The target is a Tudor-knot domain-containing protein from Strongyloidea, possibly a single domain of it.

Target sequence: MGAKKDMKKYEVNEKVLCKHGQYYYEAKIIEIAEEDGETVYIVHYQGWHKRYDERITASETAEMFLPFTEENVARCKVGLVTFVIM

Starting antibody Fv, with its heavy (H:) and light (L:) chains each numbered sequentially: VH: EVQLVESGGDLVKPGGSLKLSCAASGFIPEPMTMSWVRQTPDKRLEWVATIVLKDGETYYPDTVKGRFTISRDNAKNTLYLQMSSLKSEDTAMYYCTRGGGILVGFIDTMYYWGQGTSVTVSS VL: NIMMTQSPSSLAVSAGEKVTMNCKSSQSLLEEDDDINYLAWYQQKPGQSPKLLIYWASTRASGVPDRFTGSGSGTDFTLTISSVQTEDLAVYYCHQDYDGEYLTFGGGTKLEIK

Backbone model:
């Protein structure tokens, strides 16, 4: 069984930790679109200029998003730790 | 550790040209912008140029647009400010600045500053 | 273009006193998509380069003492020093970077210790 059945659906204004380069940063989903039959999330990194907003497809979310939890936020908000999902 | 060292400041005549350099040291995995900020003799701070490292876009205030050009050399990890058609009001201490990256949540906040290089435009 | 106005231009206080200085922008610095004000405060001690104190209007940079407090939103911002120390002698600048394409500093507030 593949993990693709475990994709979470996200909502506008939902906070996530979103991967940029090698690290995860606090971000918010500001728009949801559909392109070529796939959901696309537009994310805004909190405190970054809008030029850095990114488009994340639903299939990419397993790698690109982490749950926005106190534990994950604390580890990522320190800003120096790569969080690996096991 | 990030360090910024400016050089190339000098005394020049009005209408002259000057190229400032900023040597950056340290590995910075996600630097987003670098900028030049000047401090005039009356202690006012004025932003004069920004380069966005991701795509090379550049920004200038109207006071220097068309006269100043910010650029970088990634191989040498060096930022430049080419100044031309210099005026007496360009007299200032010129600082090189860089965003804080991962260390500051807002990655483009001017966190790192050099010690400055002095430019005097006088007849 | 966003203009930044600081007041007062200078003040003098005794060590241990509370200091408040103000910064006003000609346009809102609040980005509604993240609820963050793109306003920073810098400290410049005599003979030194500017040093970041506060970003996002109220977040202290690493290593900045907790006697420094930034507050405000939109167009009106305040830097407060709860108990001034002699090493706080400096000029304080506010700075906006709302869109990353046009950046401005306030004129500065010079703090002197009696």
């Amino acid at each position: 069984m593949g993990a693709k059945k475990d994709m979470k659906k996200y909502e506008v204004n939902e906070k996530v930790l979103c991967k940029h380069g090698q690290y995860y940063y606090e971000a918010k989903i500001i728009e949801i679109a559909e392109e070529d039959g796939e959901t696309v999330y537009i994310v805004h990194y909190q405190g970054w200029h809008k030029r850095y907003d990114e488009r994340i497809t639903a299939s990419e979310t397993a790698e690109m998003f982490l749950p926005f939890t106190e534990e994950n936020v604390a580890r990522c908000k320190v800003g120096l730790v790569t969080f690996v999902i096991m | 550790e990030v360090q910024l060292v400016e050089s190339g400041g000098d005394l020049v005549k009005p209408g002259g040209s000057l190229k400032l350099s900023c040597a950056a040291s340290g590995f910075i995995p996600e630097p987003m912008t670098m900028s030049w900020v000047r401090q005039t003799p009356d202690k006012r701070l004025e932003w004069v140029a920004t380069i966005v490292l991701k795509d090379g876009e550049t920004y200038y205030p109207d006071t220097v647009k068309g006269r100043f050009t910010i650029s970088r050399d990634n191989a040498k990890n060096t930022l430049y400010l080419q100044m031309s058609s210099l005026k007496s009001e360009d007299t200032a201490m010129y600082y090189c600045t860089r965003g804080g990256g991962i260390l500051v949540g807002f990655i483009d906040t001017m966190y790192y500053w050099g010690q400055g290089t002095s430019v005097t435009v006088s007849s | 273009n966003i203009m930044m106005t600081q007041s007062p231009s200078s003040l003098a206080v005794s060590a241990g006193e509370k200091v408040t200085m103000n910064c006003k922008s000609s346009q809102s610095l609040l980005e509604e998509d993240d609820d963050i004000n793109y306003l920073a405060w810098y400290q410049q001690k005599p003979g030194q380069s500017p040093k970041l104190l506060i970003y996002w209007a109220s977040t202290r940079a690493s290593g900045v003492p907790d006697r420094f407090t930034g507050s405000g939103s939109g167009t009106d911002f305040t830097l407060t020093i709860s108990s001034v120390q002699t090493e706080d002698l400096a000029v304080y600048y506010c700075h906006q970077d709302y869109d990353g394409e046009y950046l401005t500093f306030g004129g500065g507030t010079k703090l002197e210790i009696k």

All the structures and effects on binding described here are computed predictions, not measurements.

The first mutant combines H:L103N in CDR-H3 with L:D33N in CDR-L1. H:Leu103 has no stable contact with the target. L:Asp33 hydrogen-bonds through its backbone to Lys28, rests against Ile30 and His44, and forms a salt bridge with Lys50 (residues without a prefix are the target's). With both substitutions, the antibody is predicted to bind more strongly than the starting design, and it becomes the parent. H:Asn103 reaches Leu80, while L:Asn33 keeps every contact except the salt bridge, which passes to L:Glu31. One acidic partner may be enough for Lys50, though the two substitutions cannot be credited separately.

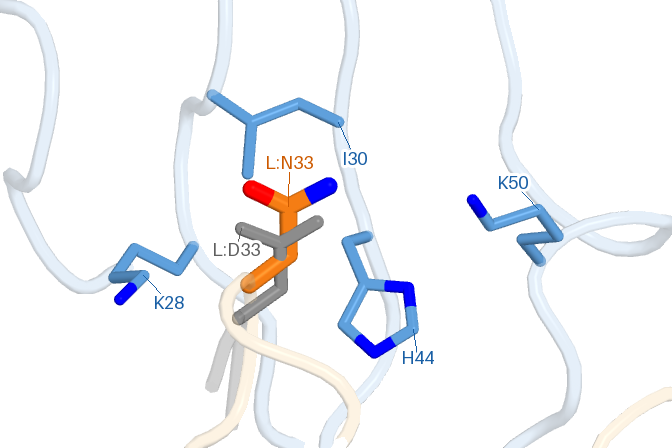
L:D33N beside Lys28, Ile30, His44 and Lys50, with the old side chain in gray, the new one in orange and target residues in blue. The close-ups each come from a single predicted structure, whose polar contacts are dashed; a bond that most other predictions lack is treated as absent in the text.

L:D34R replaces an aspartate that lies against His44 and hydrogen-bonds to it, to Gln46 and to the backbone of Gly47. Predicted binding is far weaker, and the parent stays. The mutant cannot be placed reliably on the target, so its contacts are unknown. A long, positive arginine presumably cannot stand in for a short hydrogen-bond acceptor, particularly near Lys50.

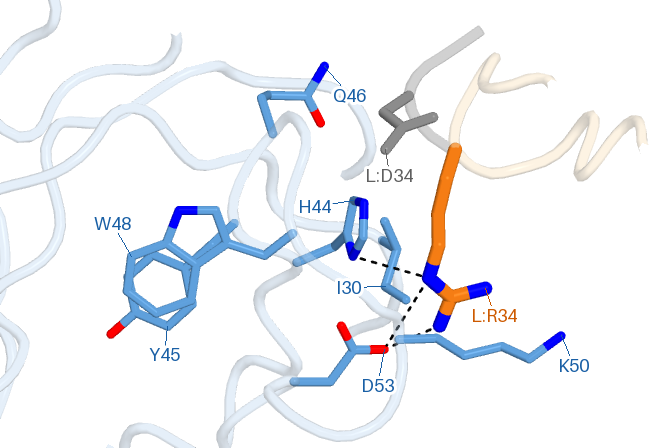
L:D34R with target residues including His44, Gln46, Trp48 and Lys50.

Next come H:T33Q, L:N33E and L:E101D. H:Thr33 grazes Arg51 and Tyr52, L:Asn33 contacts Lys28, Ile30 and His44, and L:Glu101 only brushes Arg51. The trio is expected to lower affinity and is set aside. H:Gln33 gains a hydrogen bond to Tyr52 and L:Asp101 remains marginal, while L:Glu33 loses the packing on His44. The longer side chain may fit that spot less well, but it is only one of three changes.

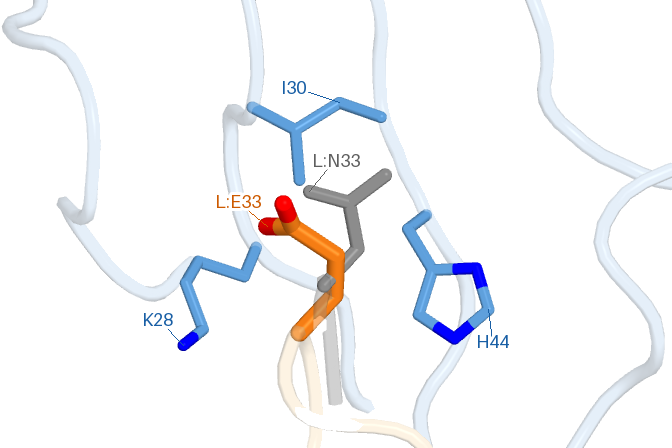
L:N33E beside Lys28, Ile30 and His44.

Another mutant joins H:N103I, L:E31D and L:N33D, changing the residues that touch Leu80, pair with Lys50 and lie on Ile30 and His44, respectively. Predicted affinity drops sharply, so none is kept. H:Ile103 loses Leu80, and both aspartates form salt bridges with Lys50. These contacts do not explain so large a fall, but they show that an extra salt bridge is no guarantee of a better design.

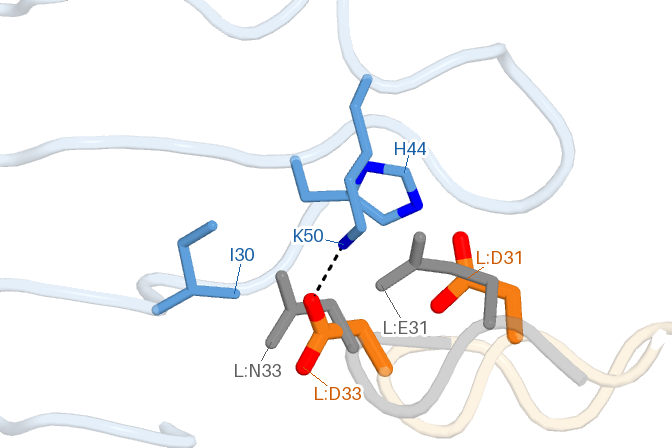
L:N33D and L:E31D near Ile30, His44 and Lys50.

H:I102T and H:N103D alter neighbors in CDR-H3. In the parent, H:Ile102 has no lasting contact and H:Asn103 touches Leu80. Modelled binding is about level, and the parent is retained. Neither new residue engages the target, though H:Val52 now meets Arg51. The Leu80 contact therefore seems dispensable.

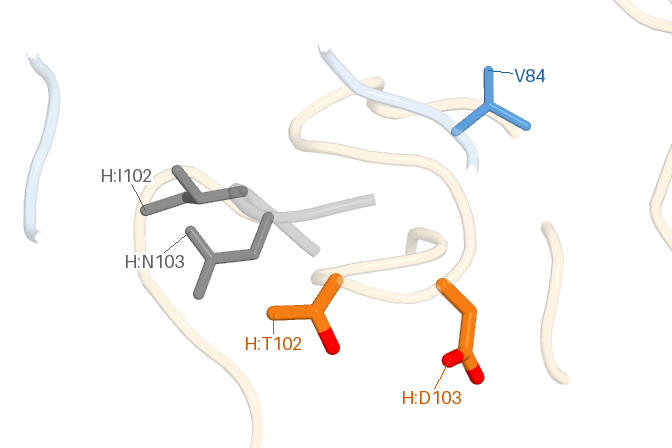
H:I102T and H:N103D near Val84, with the parent laid onto the mutant's pose.

H:M32F is paired with L:N33Q. H:Met32 lies against the aromatic rings of Trp48 and Tyr52, and L:Asn33 against Ile30 and His44. This mutant is predicted to be a weaker binder than the parent and goes no further. H:Phe32 touches the same two rings, while L:Gln33 loses His44 just as glutamate did. That repetition suggests the extra methylene is unhelpful, although a rigid phenylalanine could also fit less well than a flexible methionine.

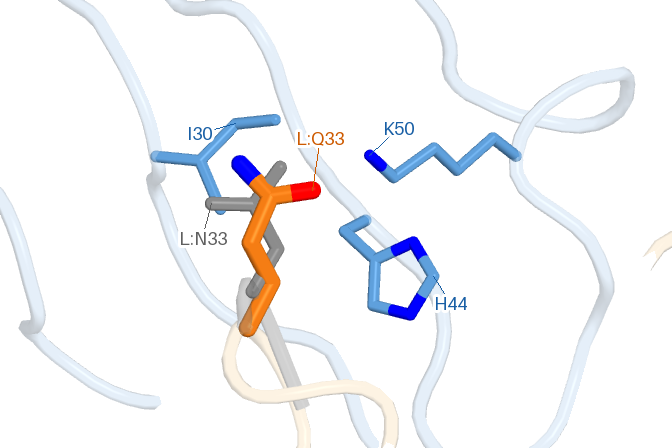
L:N33Q near Ile30, His44 and Lys50.

L:Y38L and L:G100A both sit beside the target's Gly47 to Arg51 stretch. L:Tyr38 covers Gly47 and His49 and hydrogen-bonds to the Trp48 backbone, while the backbone of L:Gly100 bonds to Arg51. The prediction is much weaker binding, and both are dropped. L:Leu38 scarcely reaches the target. L:Ala100 keeps its bond and presses on His49, and L:Tyr98 gains a backbone bond there, but L:Glu31, L:Asp97 and L:Asp99 each lose a polar contact. Removing the flat ring, adding a methyl in a tight space, or both may unsettle the light chain's grip.

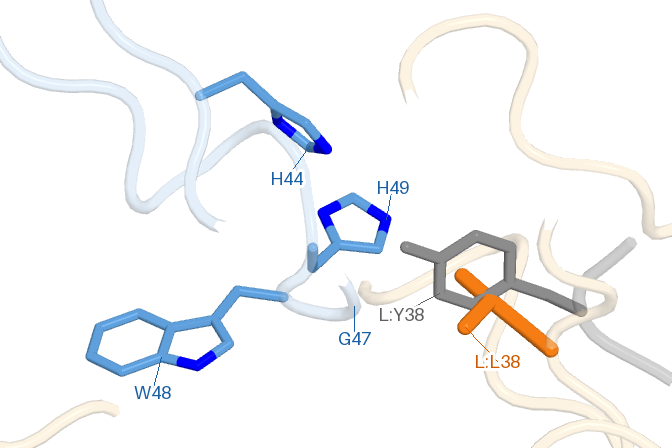
L:Y38L with His44, Gly47, Trp48 and His49.

H:I102P and H:N103Q revisit the isoleucine that lacks a stable contact and the asparagine on Leu80. They are expected to leave affinity about where it was, and the parent stands. H:Pro102 settles on Tyr25 and Trp48, and H:Gln103 skims Tyr23. Other contacts appear at His20, His49 and Arg51, but H:Met32 leaves Trp48 and Tyr52, and L:Asp99 loses its bond to Arg51. Gains and losses plausibly cancel.

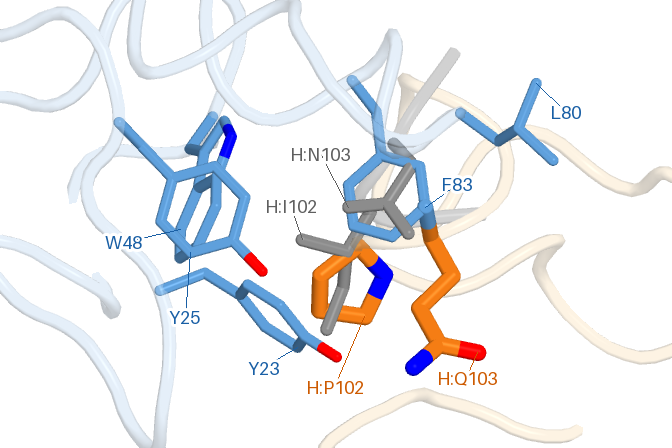
H:I102P and H:N103Q among Tyr23, Tyr25, Trp48, Leu80 and Phe83.

The next mutant carries H:I28L, H:N103D and L:Y38F. H:Ile28 has no consistent partner, H:Asn103 touches Leu80, and L:Tyr38 contacts Gly47, Trp48 and His49. Predicted affinity goes down, and the parent is unchanged. Neither heavy-chain replacement holds on to the target. L:Phe38 still covers all three residues, without the hydrogen bond. Elsewhere, L:Glu31 loses its salt bridge to Lys50, L:Ile36 its packing on Gln46, and L:Asp97 a bond to His49. This wider loosening may be the cost, but it cannot be traced to one substitution.

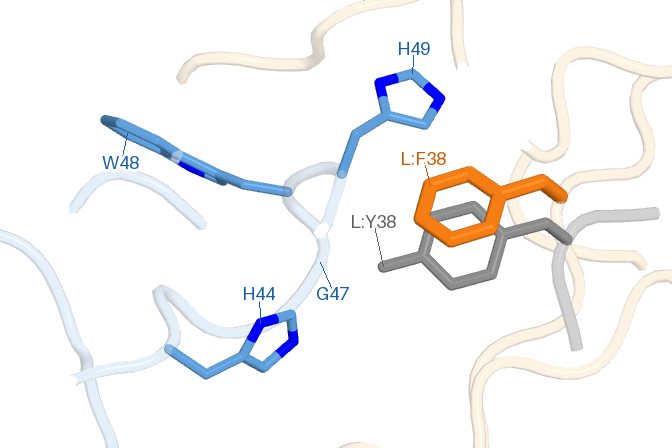
L:Y38F with His44, Gly47, Trp48 and His49.

H:D108R and L:G100Q replace an aspartate hydrogen-bonded to Tyr52 and the glycine whose backbone bonds to Arg51. Modelled binding falls steeply, so neither is adopted. No dependable pose emerges for this mutant. Arginine brings positive charge toward Arg51, and glutamine adds bulk where there was no side chain; either could be disruptive.

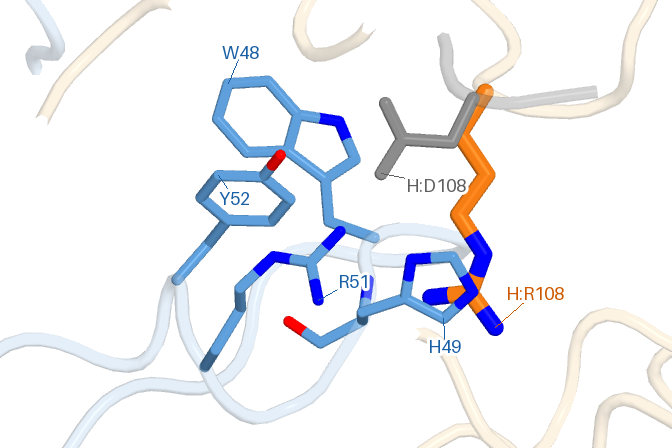
H:D108R near Trp48, His49, Arg51 and Tyr52, with the mutant laid onto the parent's pose.

H:N103G alone removes the side chain that touches Leu80. The mutant is expected to bind much like the parent, which stays in place. H:Gly103 makes no stable contact, and H:Val52 again meets Arg51. This single substitution is the clearest sign that the asparagine adds little.

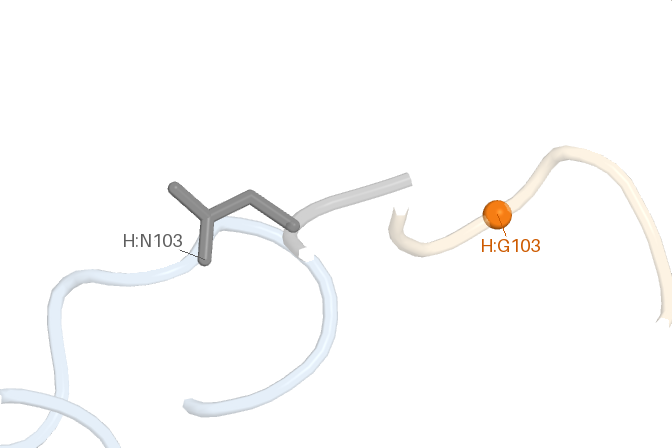
H:N103G, with the parent laid onto the mutant's pose and no target residue close enough to draw.

H:M32L and H:G101K are now combined with H:N103G. H:Met32 lies on Trp48 and Tyr52, H:Gly101 has no regular contact, and H:Asn103 touches Leu80. The prediction is stronger binding, and this mutant becomes the parent. The pose shifts. H:Leu32 keeps both aromatic partners, while H:Lys101 lies along Tyr23 and Tyr25 and hydrogen-bonds to the backbone of Cys76 and Lys77, which H:Gly103 just brushes. H:Val104 reaches Leu17, and H:Val52 and H:Asp55 engage Arg51, the latter by a salt bridge, as L:Asp99 and L:Gly100 release it. Lysine suits such a site, with a hydrocarbon stem for the rings and an amine for backbone carbonyls. Since H:N103G alone was neutral, the gain probably needs the lysine, the leucine or both.

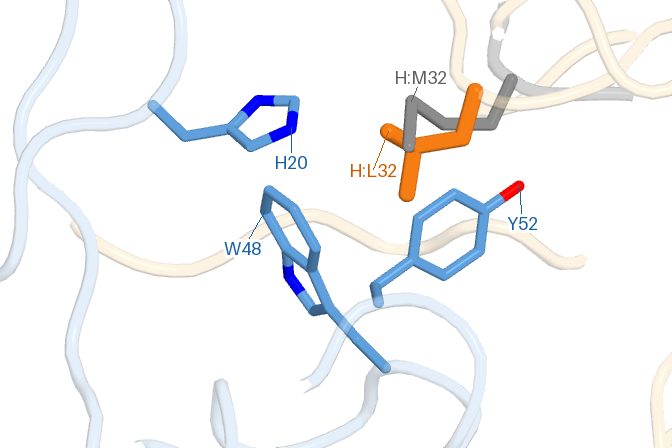
H:M32L beside His20, Trp48 and Tyr52.

H:G105Y puts a large aromatic side chain where glycine only grazes Tyr25. It is expected to raise affinity and is carried into the parent. H:Tyr105 hydrogen-bonds to Glu26 and lies against both Glu26 and Gln46. As the sole substitution it earns the credit, probably because its ring fills unused space while its hydroxyl suits the polar surroundings.

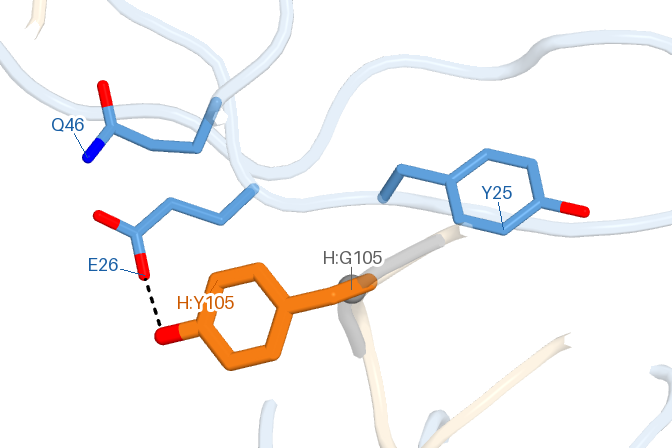
H:G105Y with Tyr25, Glu26 and Gln46.

H:V104A comes with L:G100A. H:Val104 nestles among Leu17, Val73, Cys76 and Lys77 and makes a backbone-to-backbone hydrogen bond with Glu26, while the backbone of L:Gly100 now bonds to His49. Predicted affinity falls a long way, and the parent is kept. H:Ala104 retains the backbone bond but loses all the packing. L:Ala100 presses on His49 instead of bonding to it, and L:Asp34 loses its bond to Gln46, despite added packing by L:Asn33 and L:Tyr38. Emptying a largely hydrophobic pocket is a likely cause, though L:G100A also appeared in an earlier large decline.

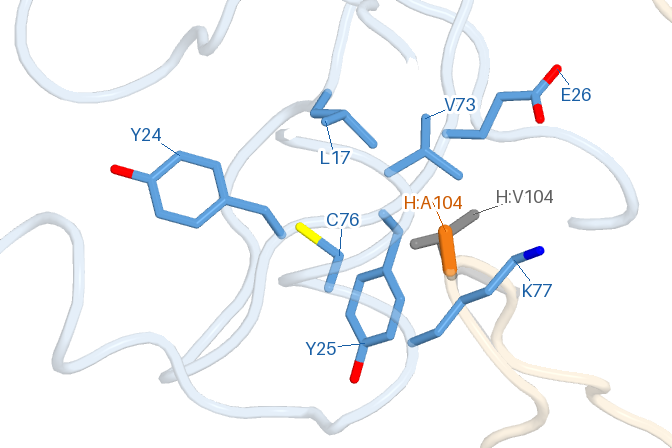
H:V104A among target residues including Leu17, Glu26, Val73, Cys76 and Lys77.

L:Y38F on its own removes the hydroxyl from the tyrosine that covers Gly47 and His49 and bonds to the Trp48 backbone. Modelled binding is essentially flat, and the parent keeps its tyrosine. L:Phe38 packs only on Gly47, and L:Asp34 loses its bond to Gln46. At least in this parent, the hydroxyl appears dispensable, so it may not explain the earlier decline involving L:Y38F.

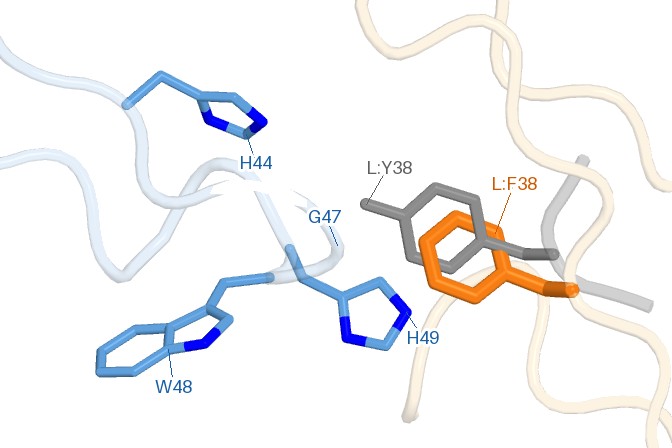
L:Y38F shown against His44, Gly47, Trp48 and His49.

The best design overall carries H:M32L, H:G101K, H:L103G, H:G105Y and L:D33N. It has a confidently modelled interface and is predicted to bind far better than the starting antibody.

Final sequence: VH: EVQLVESGGDLVKPGGSLKLSCAASGFIPEPLTMSWVRQTPDKRLEWVATIVLKDGETYYPDTVKGRFTISRDNAKNTLYLQMSSLKSEDTAMYYCTRGGKIGVYFIDTMYYWGQGTSVTVSS VL: NIMMTQSPSSLAVSAGEKVTMNCKSSQSLLEENDDINYLAWYQQKPGQSPKLLIYWASTRASGVPDRFTGSGSGTDFTLTISSVQTEDLAVYYCHQDYDGEYLTFGGGTKLEIK

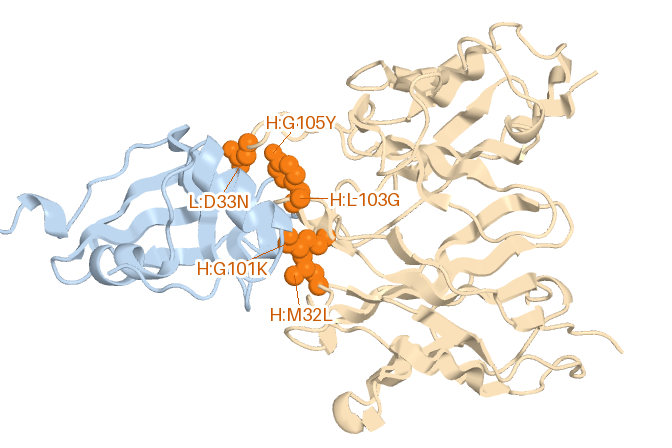
The whole final complex, with the target in pale blue, the antibody in pale orange and side chains that differ from the start as orange spheres.

Against this target, the predictions favor a CDR-H3 that makes broad side-chain contact: H:Lys101 across Tyr23 and Tyr25 to the Cys76 backbone, hydrophobic H:Val104 in the pocket by Leu17 and Val73, H:Tyr105 on Glu26 and Gln46, and H:Phe106 on Tyr25 and Trp48. Of these, only the tyrosine was tested alone. Positions H:102 and H:103 tolerated several replacements in the earlier pose. An aliphatic residue at H:32 suits Trp48 and Tyr52, and the acidic H:Asp55 and L:Glu31 answer Arg51 and Lys50.

On the light chain, the predictions favor short polar residues, with asparagine at L:33, aspartate at L:34 by His44 and Gly47, and L:Asp97 bonded to His49. They also favor an aromatic ring at L:38 and glycine at L:100. The clearest thing to avoid is arginine at L:34. On the weaker evidence of combined substitutions, the predictions also disfavor lengthening L:33, removing the ring at L:38, adding a side chain at L:100, shrinking H:Val104 and placing arginine at H:108.